# Tuning a nanobody against a Micromonospora anti-sigma factor antagonist

Target, an anti-sigma factor antagonist from Micromonospora: MSVVGARFVVMGQREDRFHVEISVDDHVVDVRATGEVDIATVAAFRSALWSAPARPVLRLDLSGVRVLSAAGVRALVAAHLRIRARGGELVLLRPDPVVVRVLRATGLHRVIPIVDPCADRELVAC

Starting nanobody: QVQLQESGGGLVQAGGSLRLSCAASGSIFNIVKTDWDRQAPGKQRELVATISHLGIIDYADSVKGRFTISRDNAKNTVYLQMNSLKPEDTAVYYCNAIKLIGDDGDETYWGQGTQVTVSS

Predicted structure:
Amino acid sequence: MSVVGARFVVMGQREDRFHVEISVDDHVVDVRATGEVDIATVAAFRSALWSAPARPVLRLDLSGVRVLSAAGVRALVAAHLRIRARGGELVLLRPDPVVVRVLRATGLHRVIPIVDPCADRELVAC
Amino acid sequence: QVQLQESGGGLVQAGGSLRLSCAASGSIFNIVKTDWDRQAPGKQRELVATISHLGIIDYADSVKGRFTISRDNAKNTVYLQMNSLKPEDTAVYYCNAIKLIGDDGDETYWGQGTQVTVSS
């Protein structure tokens, strides 16, 4: 059974520094994060990722993420491992160039697939 | 540090109903998701239903429309209402809960299970 078209919005703590939208389809869960992922907001980020129902693919849209701190990177690693343990796959969508730089500096780009990276807007794959 | 206790299982005829309970005790702060899984003899454990602290609910295709998961926060209990039961629903039902630990960890806790047997 699927919850096709269902959407859930998670607001970050205090101020609208961070929020997440979750959309559930038969084979994919789409999670769109917007704002800053840092020590003050990572709890909301993790809560959203851990709340997502199991699907073969979880697509995490990072196009609205302006900051990804070390805490955010650790959260991505933990989510990746948990999703893989359940037979799924985490995929990162459209990270902003600043976020791509963080992902590359930490080596996470080699571990978690990135689709449509925004490091070069002239590339079709961005 | 979290204890989960399932109850409500038993023997029921096909078409009947049962309500399972998963009561949580201990250090239950930061539990973010509770699942019901089931395991029939000789089969792999499968996810049946999930409810998150955000209210996100999902079901396995095989139980959709027949089972309902819900939560009573005052009692720290998650329920699984099982209607229109079929013999293939026969299994041990386990609840499990995921607790976030610190800023980058998590732990999963399991109950001991409760037997559900559906006779035809």
């Amino acid at each position: 059974m699927s919850v096709v078209g269902a959407r859930f919005v998670v607001m970050g703590q205090r101020e609208d520094r961070f929020h997440v939208e979750i959309s559930v389809d038969d084979h994919v869960v789409d999670v769109r994060a917007t704002g800053e992922v840092d020590i003050a907001t990572v709890a909301a980020f993790r809560s959203a990722l851990w709340s997502a129902p199991a699907r073969p693919v979880l697509r995490l849209d990072l196009s609205g993420v302006r900051v990804l701190s070390a805490a955010g990177v650790r959260a991505l690693v933990a989510a990746h491992l948990r999703i893989r343990a359940r037979g799924g796959e985490l995929v990162l969508l459209r990270p902003d160039p600043v976020v791509v730089r963080v992902l590359r500096a930490t080596g996470l780009h080699r571990v978690i697939p990135i689709v449509d990276p925004c490091a070069d807007r002239e590339l079709v794959a961005c | 540090q979290v204890q989960l206790q399932e109850s409500g299982g038993g023997l029921v005829q096909a078409g009947g109903s049962l309500r399972l309970s998963c009561a949580a005790s201990g250090s239950i702060f930061n539990i973010v998701k509770t699942d019901w899984d089931r395991q029939a003899p000789g089969k792999q454990r499968e996810l049946v239903a999930t409810i998150s602290h955000l209210g996100i609910i999902d079901y396995a295709d095989s139980v959709k429309g027949r089972f309902t998961i819900s939560r009573d926060n005052a009692k720290n209990t998650v329920y699984l209402q099982m209607n229109s039961l079929k013999p293939e629903d026969t299994a041990v039902y386990y609840c499990n809960a995921i607790k976030l630990i610190g800023d980058d960890g998590d732990e999963t806790y399991w109950g001991q299970g409760t037997q559900v047997t559906v006779s035809s």

The target site includes strand residues Phe8, Val10, Ile22 and Val24, a helical stretch bearing Val42, Arg46, Ser47, Ala48, Trp50 and Ser51, and a loop with Pro53 and Arg55. Further helical surface supplies Ala71, Arg74 and Arg82. Numbering is sequential along each chain, with no antibody scheme.

All structures and binding outcomes here are computed predictions, so experiments might show something different.

## Step 1: Gly55 to Leu

Problem: Would you expect Gly55 to Leu, in CDR2, to help this binder engage the target?

Solution: No, predicted engagement seems unaffected. Both glycine and leucine only graze target Phe8, so the larger side chain apparently finds little to grip. The starting design remains the running best.

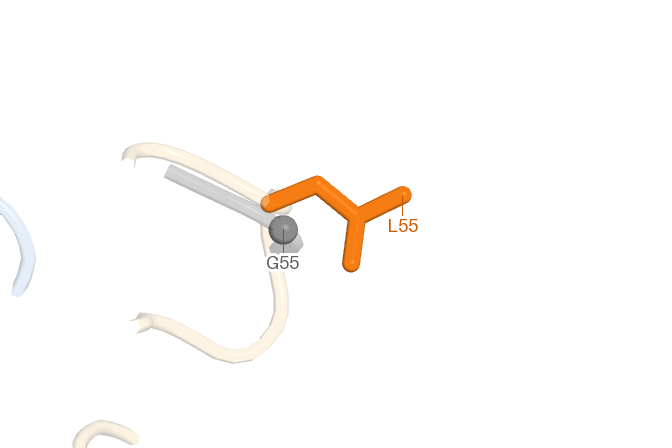
Gly55 to Leu, with no target residue near enough to draw; close-ups show the old side chain in gray, the new in orange and target residues in blue. Each close-up shows one of several predicted models, with close polar atoms joined by dashes; the text goes by what most predictions agree on, which may be fewer bonds.

## Step 2: Asp58 to Met

Problem: Is the Asp58 to Met variant a stronger or weaker binder than the running best?

Solution: Weaker, by prediction. In CDR2, Asp58 rests against target Pro53 and forms a salt bridge with target Arg55. Methionine touches both, plus target Met1, but cannot pair charges. Other contacts shift too, though the lost salt bridge is a plausible cause. Asp58 stays.

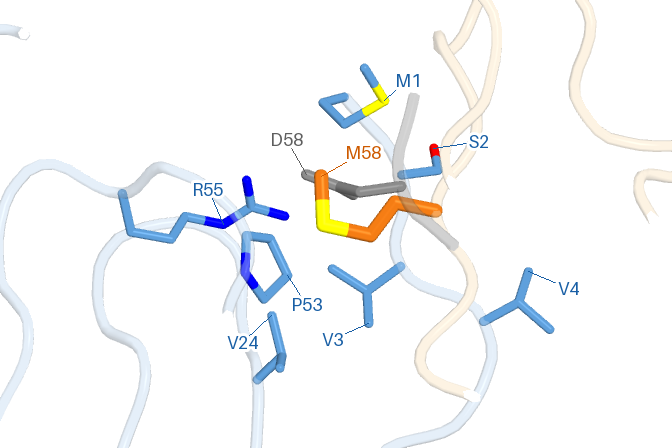
Asp58 to Met, with target residues including Met1, Pro53 and Arg55.

## Step 3: Ser52 to Gln

Problem: Might the Ser52 to Gln variant be expected to bind the target more poorly?

Solution: Yes, much poorer binding is expected. This CDR2 serine lies against target Ser51, and glutamine keeps that contact while adding a hydrogen bond to its backbone. However, binder His53 leaves target Ser47, and binder Asp104 loses its salt bridge with target Arg74. The longer side chain may disturb the wider fit, and it is dropped.

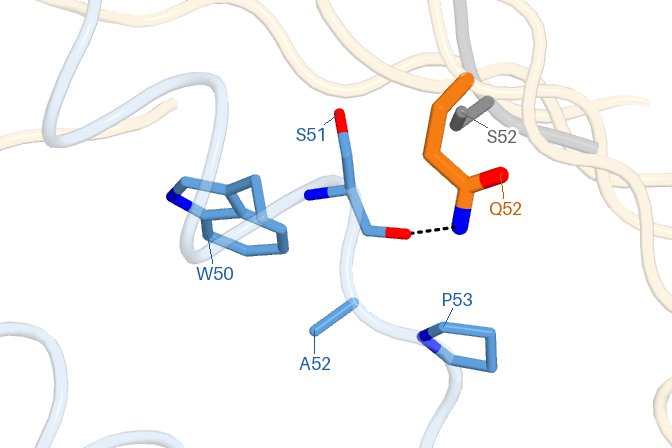
Ser52 to Gln, with target Trp50, Ser51, Ala52 and Pro53.

## Step 4: Ile98 to Arg

Problem: Explain what Ile98 to Arg, in CDR3, does to binding.

Solution: It leaves predicted binding about unchanged. Isoleucine contacts target Arg82, whereas arginine lies against target Trp50. Binder Ser52 gains a hydrogen bond to target Ser51, but binder Asp106 loses its salt bridge with target Arg82. Gains and losses may cancel, and Ile98 stays.

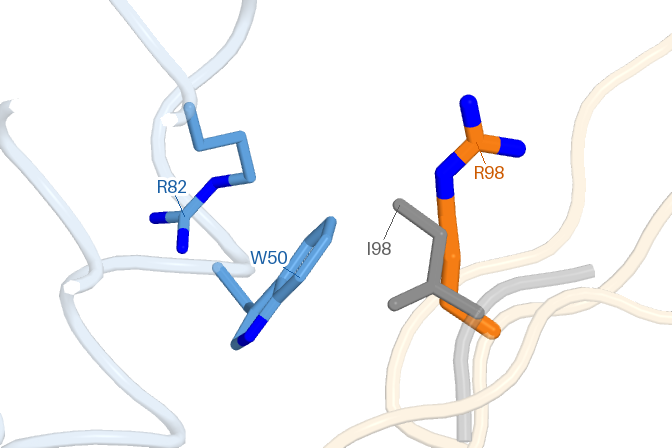
Ile98 to Arg, with target Trp50 and Arg82.

## Step 5: His53 to Asp

Problem: If His53 to Asp were made in CDR2, would binding to the target suffer?

Solution: No, binding is predicted to improve. Histidine simply leans on target Ser47, while aspartate hydrogen-bonds to both Ser47 and Ser51. These serines sit about one helical turn apart, an arrangement that probably suits a compact carboxylate acceptor. Asp53 joins the running best.

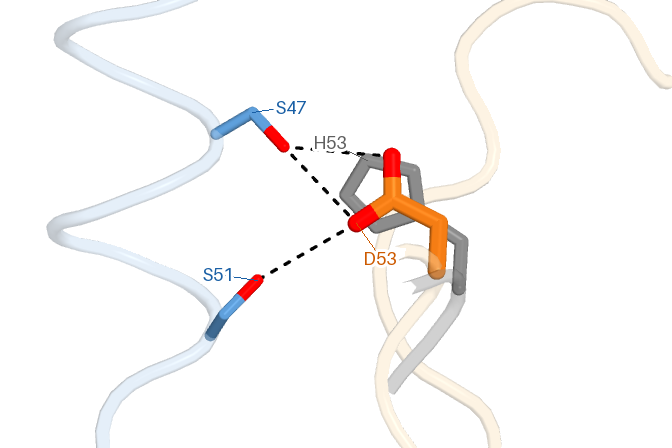
His53 to Asp, with target Ser47 and Ser51.

## Step 6: Lys33 to Ala

Problem: Would Lys33 to Ala, in CDR1, be a gain or a loss for binding?

Solution: A large predicted loss. Lysine holds a positive charge near target Arg82 and Arg86, and alanine makes no lasting target contact. Removing repulsion would ordinarily help, so the contacts do not explain this result. The mutation is dropped.

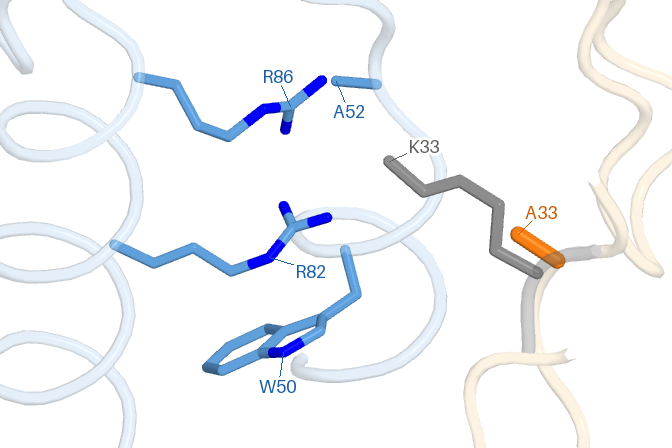
Lys33 to Ala, with target Trp50, Ala52, Arg82 and Arg86.

## Step 7: Lys33 to Thr

Problem: Would you expect Lys33 to Thr to help this binder engage the target?

Solution: Yes, it is predicted to help. Threonine removes the charge near target Arg82 and Arg86 and brushes target Trp50 and Ser51, while binder Val32 gains contact with Trp50. Since alanine also removes the charge, that relief alone is not enough. Threonine's branched shape may help position its neighbour. Thr33 is carried forward with Asp53.

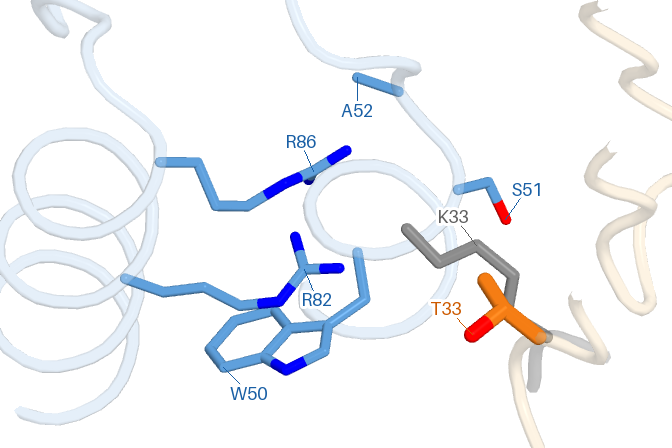
Lys33 to Thr, with target residues including Trp50, Ser51, Arg82 and Arg86.

## Step 8: Leu100 to Asp

Problem: Is the Leu100 to Asp variant a stronger or weaker binder than the running best?

Solution: Much weaker, as modelled. In CDR3, leucine nestles against target Arg46 and Trp50. Aspartate forms a salt bridge with Arg46 but gives up Trp50, and binder Asp53 loses its hydrogen bond to target Ser51. A charge pair seems a poor substitute for nonpolar contact with the tryptophan ring. Leu100 stays.

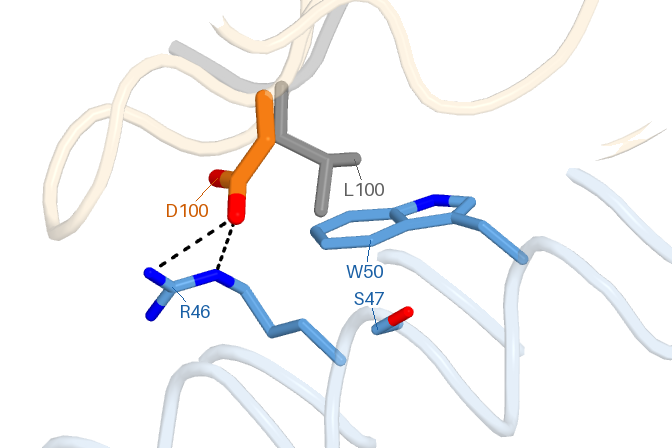
Leu100 to Asp, with target Arg46, Ser47 and Trp50.

## Step 9: Leu54 to Thr

Problem: Might the Leu54 to Thr variant be expected to bind more poorly?

Solution: Yes, far poorer binding is expected. This CDR2 leucine fits against target Val10, Ala48 and Ser51, whereas the shorter, more polar threonine only skims target Gln13 and Ser51. Binder Ser52 and Asp53 also lose their hydrogen bonds to Ser51, suggesting that leucine anchors the loop. Leu54 is retained.

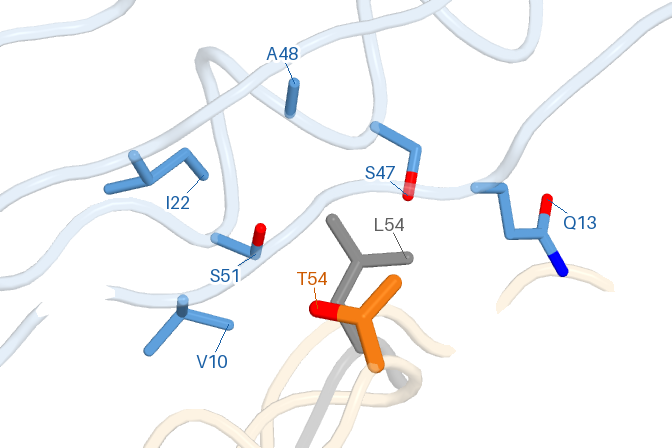
Leu54 to Thr, with target residues including Val10, Gln13, Ala48 and Ser51.

## Step 10: Val32 to Tyr

Problem: Explain what Val32 to Tyr, in CDR1, does to binding.

Solution: It greatly impairs predicted binding. Valine sits against target Ser47 and Trp50. The tyrosine variant cannot be placed reliably, so its contacts are unknown, although the ring may be too bulky for this spot. Val32 stays.

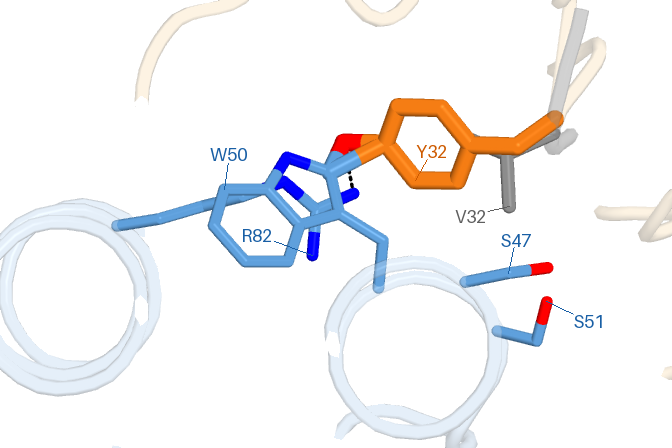
Val32 to Tyr, with target Ser47, Trp50, Ser51 and Arg82.

## Step 11: Ser52 to Gly

Problem: If Ser52 to Gly were made, would binding suffer?

Solution: Yes, it is predicted to suffer badly. Serine touches and hydrogen-bonds to target Ser51. Glycine holds no stable contact, and binder Ile56 slips away from Ser51 too. Together with the glutamine result, this suggests a need for a small hydrogen-bonding side chain. Ser52 stays.

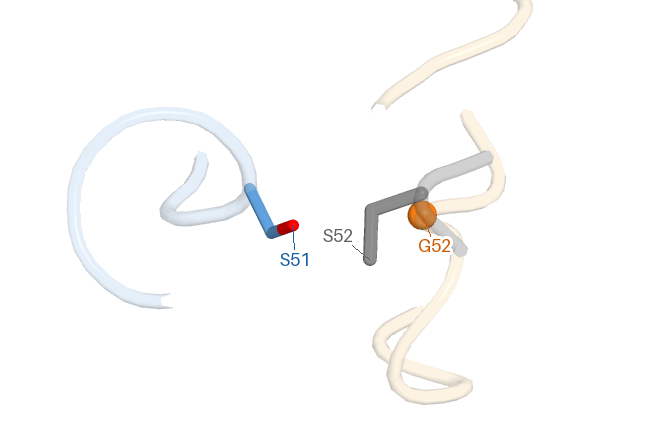
Ser52 to Gly, with target Ser51.

## Step 12: Asp103 to Val

Problem: Would Asp103 to Val, in CDR3, be a gain or a loss for binding?

Solution: A predicted gain. Aspartate forms a salt bridge with target Arg74. Valine instead settles against target Val42, Ala71 and Arg74, with a backbone hydrogen bond to target Arg46. Binder Asp104 takes over the salt bridge, though binder Asp106 loses a hydrogen bond to target Trp50. The loop probably benefits from covering nonpolar surface while still pairing with the arginine. Val103 joins the running best.

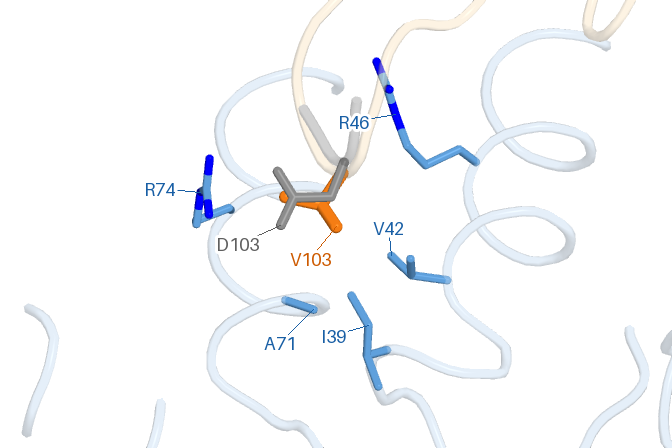
Asp103 to Val, with target Ile39, Val42, Arg46, Ala71 and Arg74.

## Step 13: Leu100 to Glu

Problem: Would you expect Leu100 to Glu to help this binder engage the target?

Solution: No, it is predicted to hinder engagement severely. Leucine contacts target Arg46 and Trp50, while the glutamate variant yields no dependable arrangement to inspect. As with aspartate, an acid probably cannot replace nonpolar packing here. Leu100 is kept.

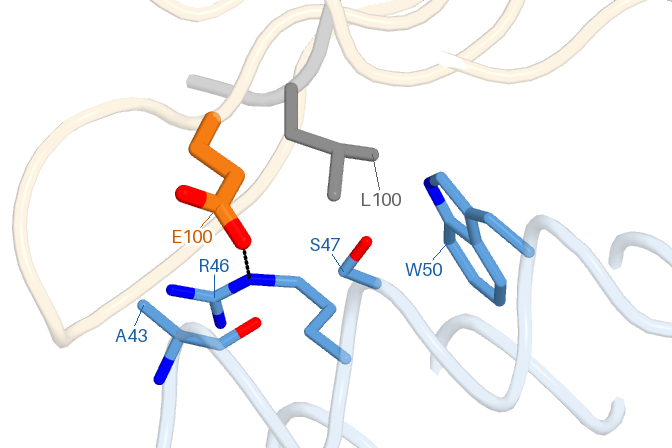
Leu100 to Glu, with target Ala43, Arg46, Ser47 and Trp50.

## Step 14: Ile56 to Val

Problem: Is the Ile56 to Val variant a stronger or weaker binder than the running best?

Solution: Neither; it is predicted to be about on par. At this CDR2 position, both side chains contact target Phe8, Ile22 and Ser51, so isoleucine's extra carbon appears dispensable. The running best keeps Ile56.

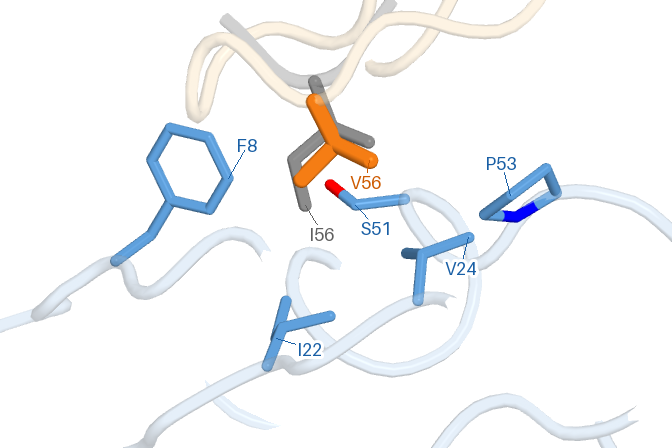
Ile56 to Val, with target residues including Phe8, Ile22 and Ser51.

## Step 15: Ile57 to Glu

Problem: Might the Ile57 to Glu variant be expected to bind more poorly?

Solution: No, similar binding is expected. Neither residue makes a persistent target contact from this CDR2 position, which probably explains why the new charge is tolerated. Ile57 stays.

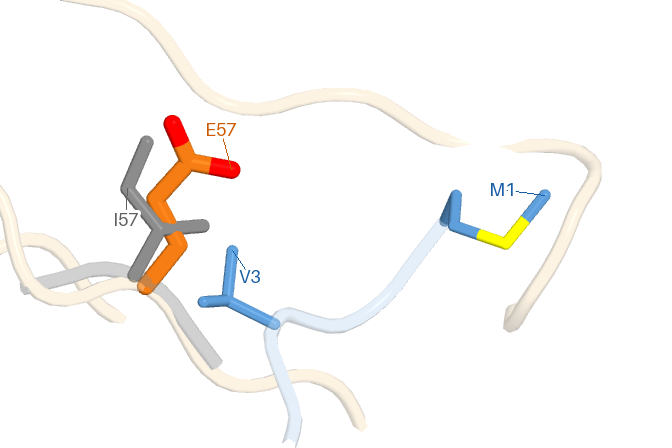
Ile57 to Glu, with target Met1 and Val3.

## The design with Lys33 to Thr, His53 to Asp and Asp103 to Val

The overall best design carries these three mutations. It is predicted to bind far better than the starting nanobody, and its interface is modelled with confidence.

Final sequence: QVQLQESGGGLVQAGGSLRLSCAASGSIFNIVTTDWDRQAPGKQRELVATISDLGIIDYADSVKGRFTISRDNAKNTVYLQMNSLKPEDTAVYYCNAIKLIGVDGDETYWGQGTQVTVSS

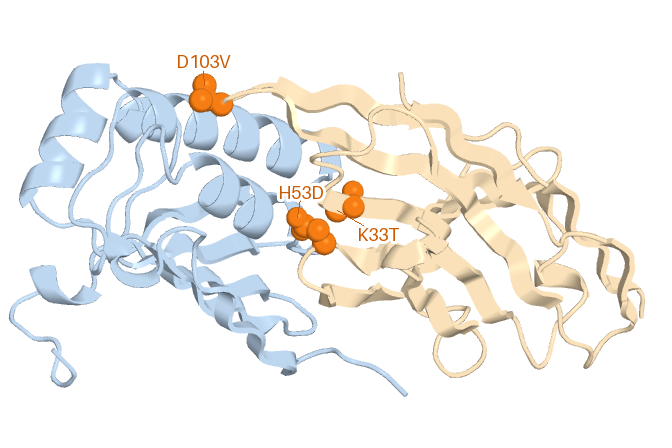
The whole final complex, with the target in pale blue, the binder in pale orange and the changed side chains Thr33, Asp53 and Val103 as orange spheres.

## What this target wants from a binder

In CDR2, the predictions favor small hydrogen-bonding side chains facing the target's helical serines: Ser52 for target Ser51, and Asp53 for target Ser47 and Ser51. Beside them, aliphatic Leu54 and either isoleucine or valine at 56 cover target Val10, Phe8 and Ile22, while Asp58 pairs with target Arg55.

Around target Trp50, they favor nonpolar binder residues Val32 and Leu100, with threonine at 33. In CDR3, Val103 covers the patch at target Val42 and Ala71, and Asp104 pairs with target Arg74. The backbone of binder Gly102, Val103 and Gly105 hydrogen-bonds to target Arg46.

The predictions disfavor acids at binder position 100, tyrosine at 32, alanine at 33, glycine or glutamine at 52, threonine at 54 and methionine at 58. The mutations tried at 55, 57 and 98 make little difference. Although the site is rich in arginine, it appears to reward an acidic side chain only where that does not cost nonpolar packing.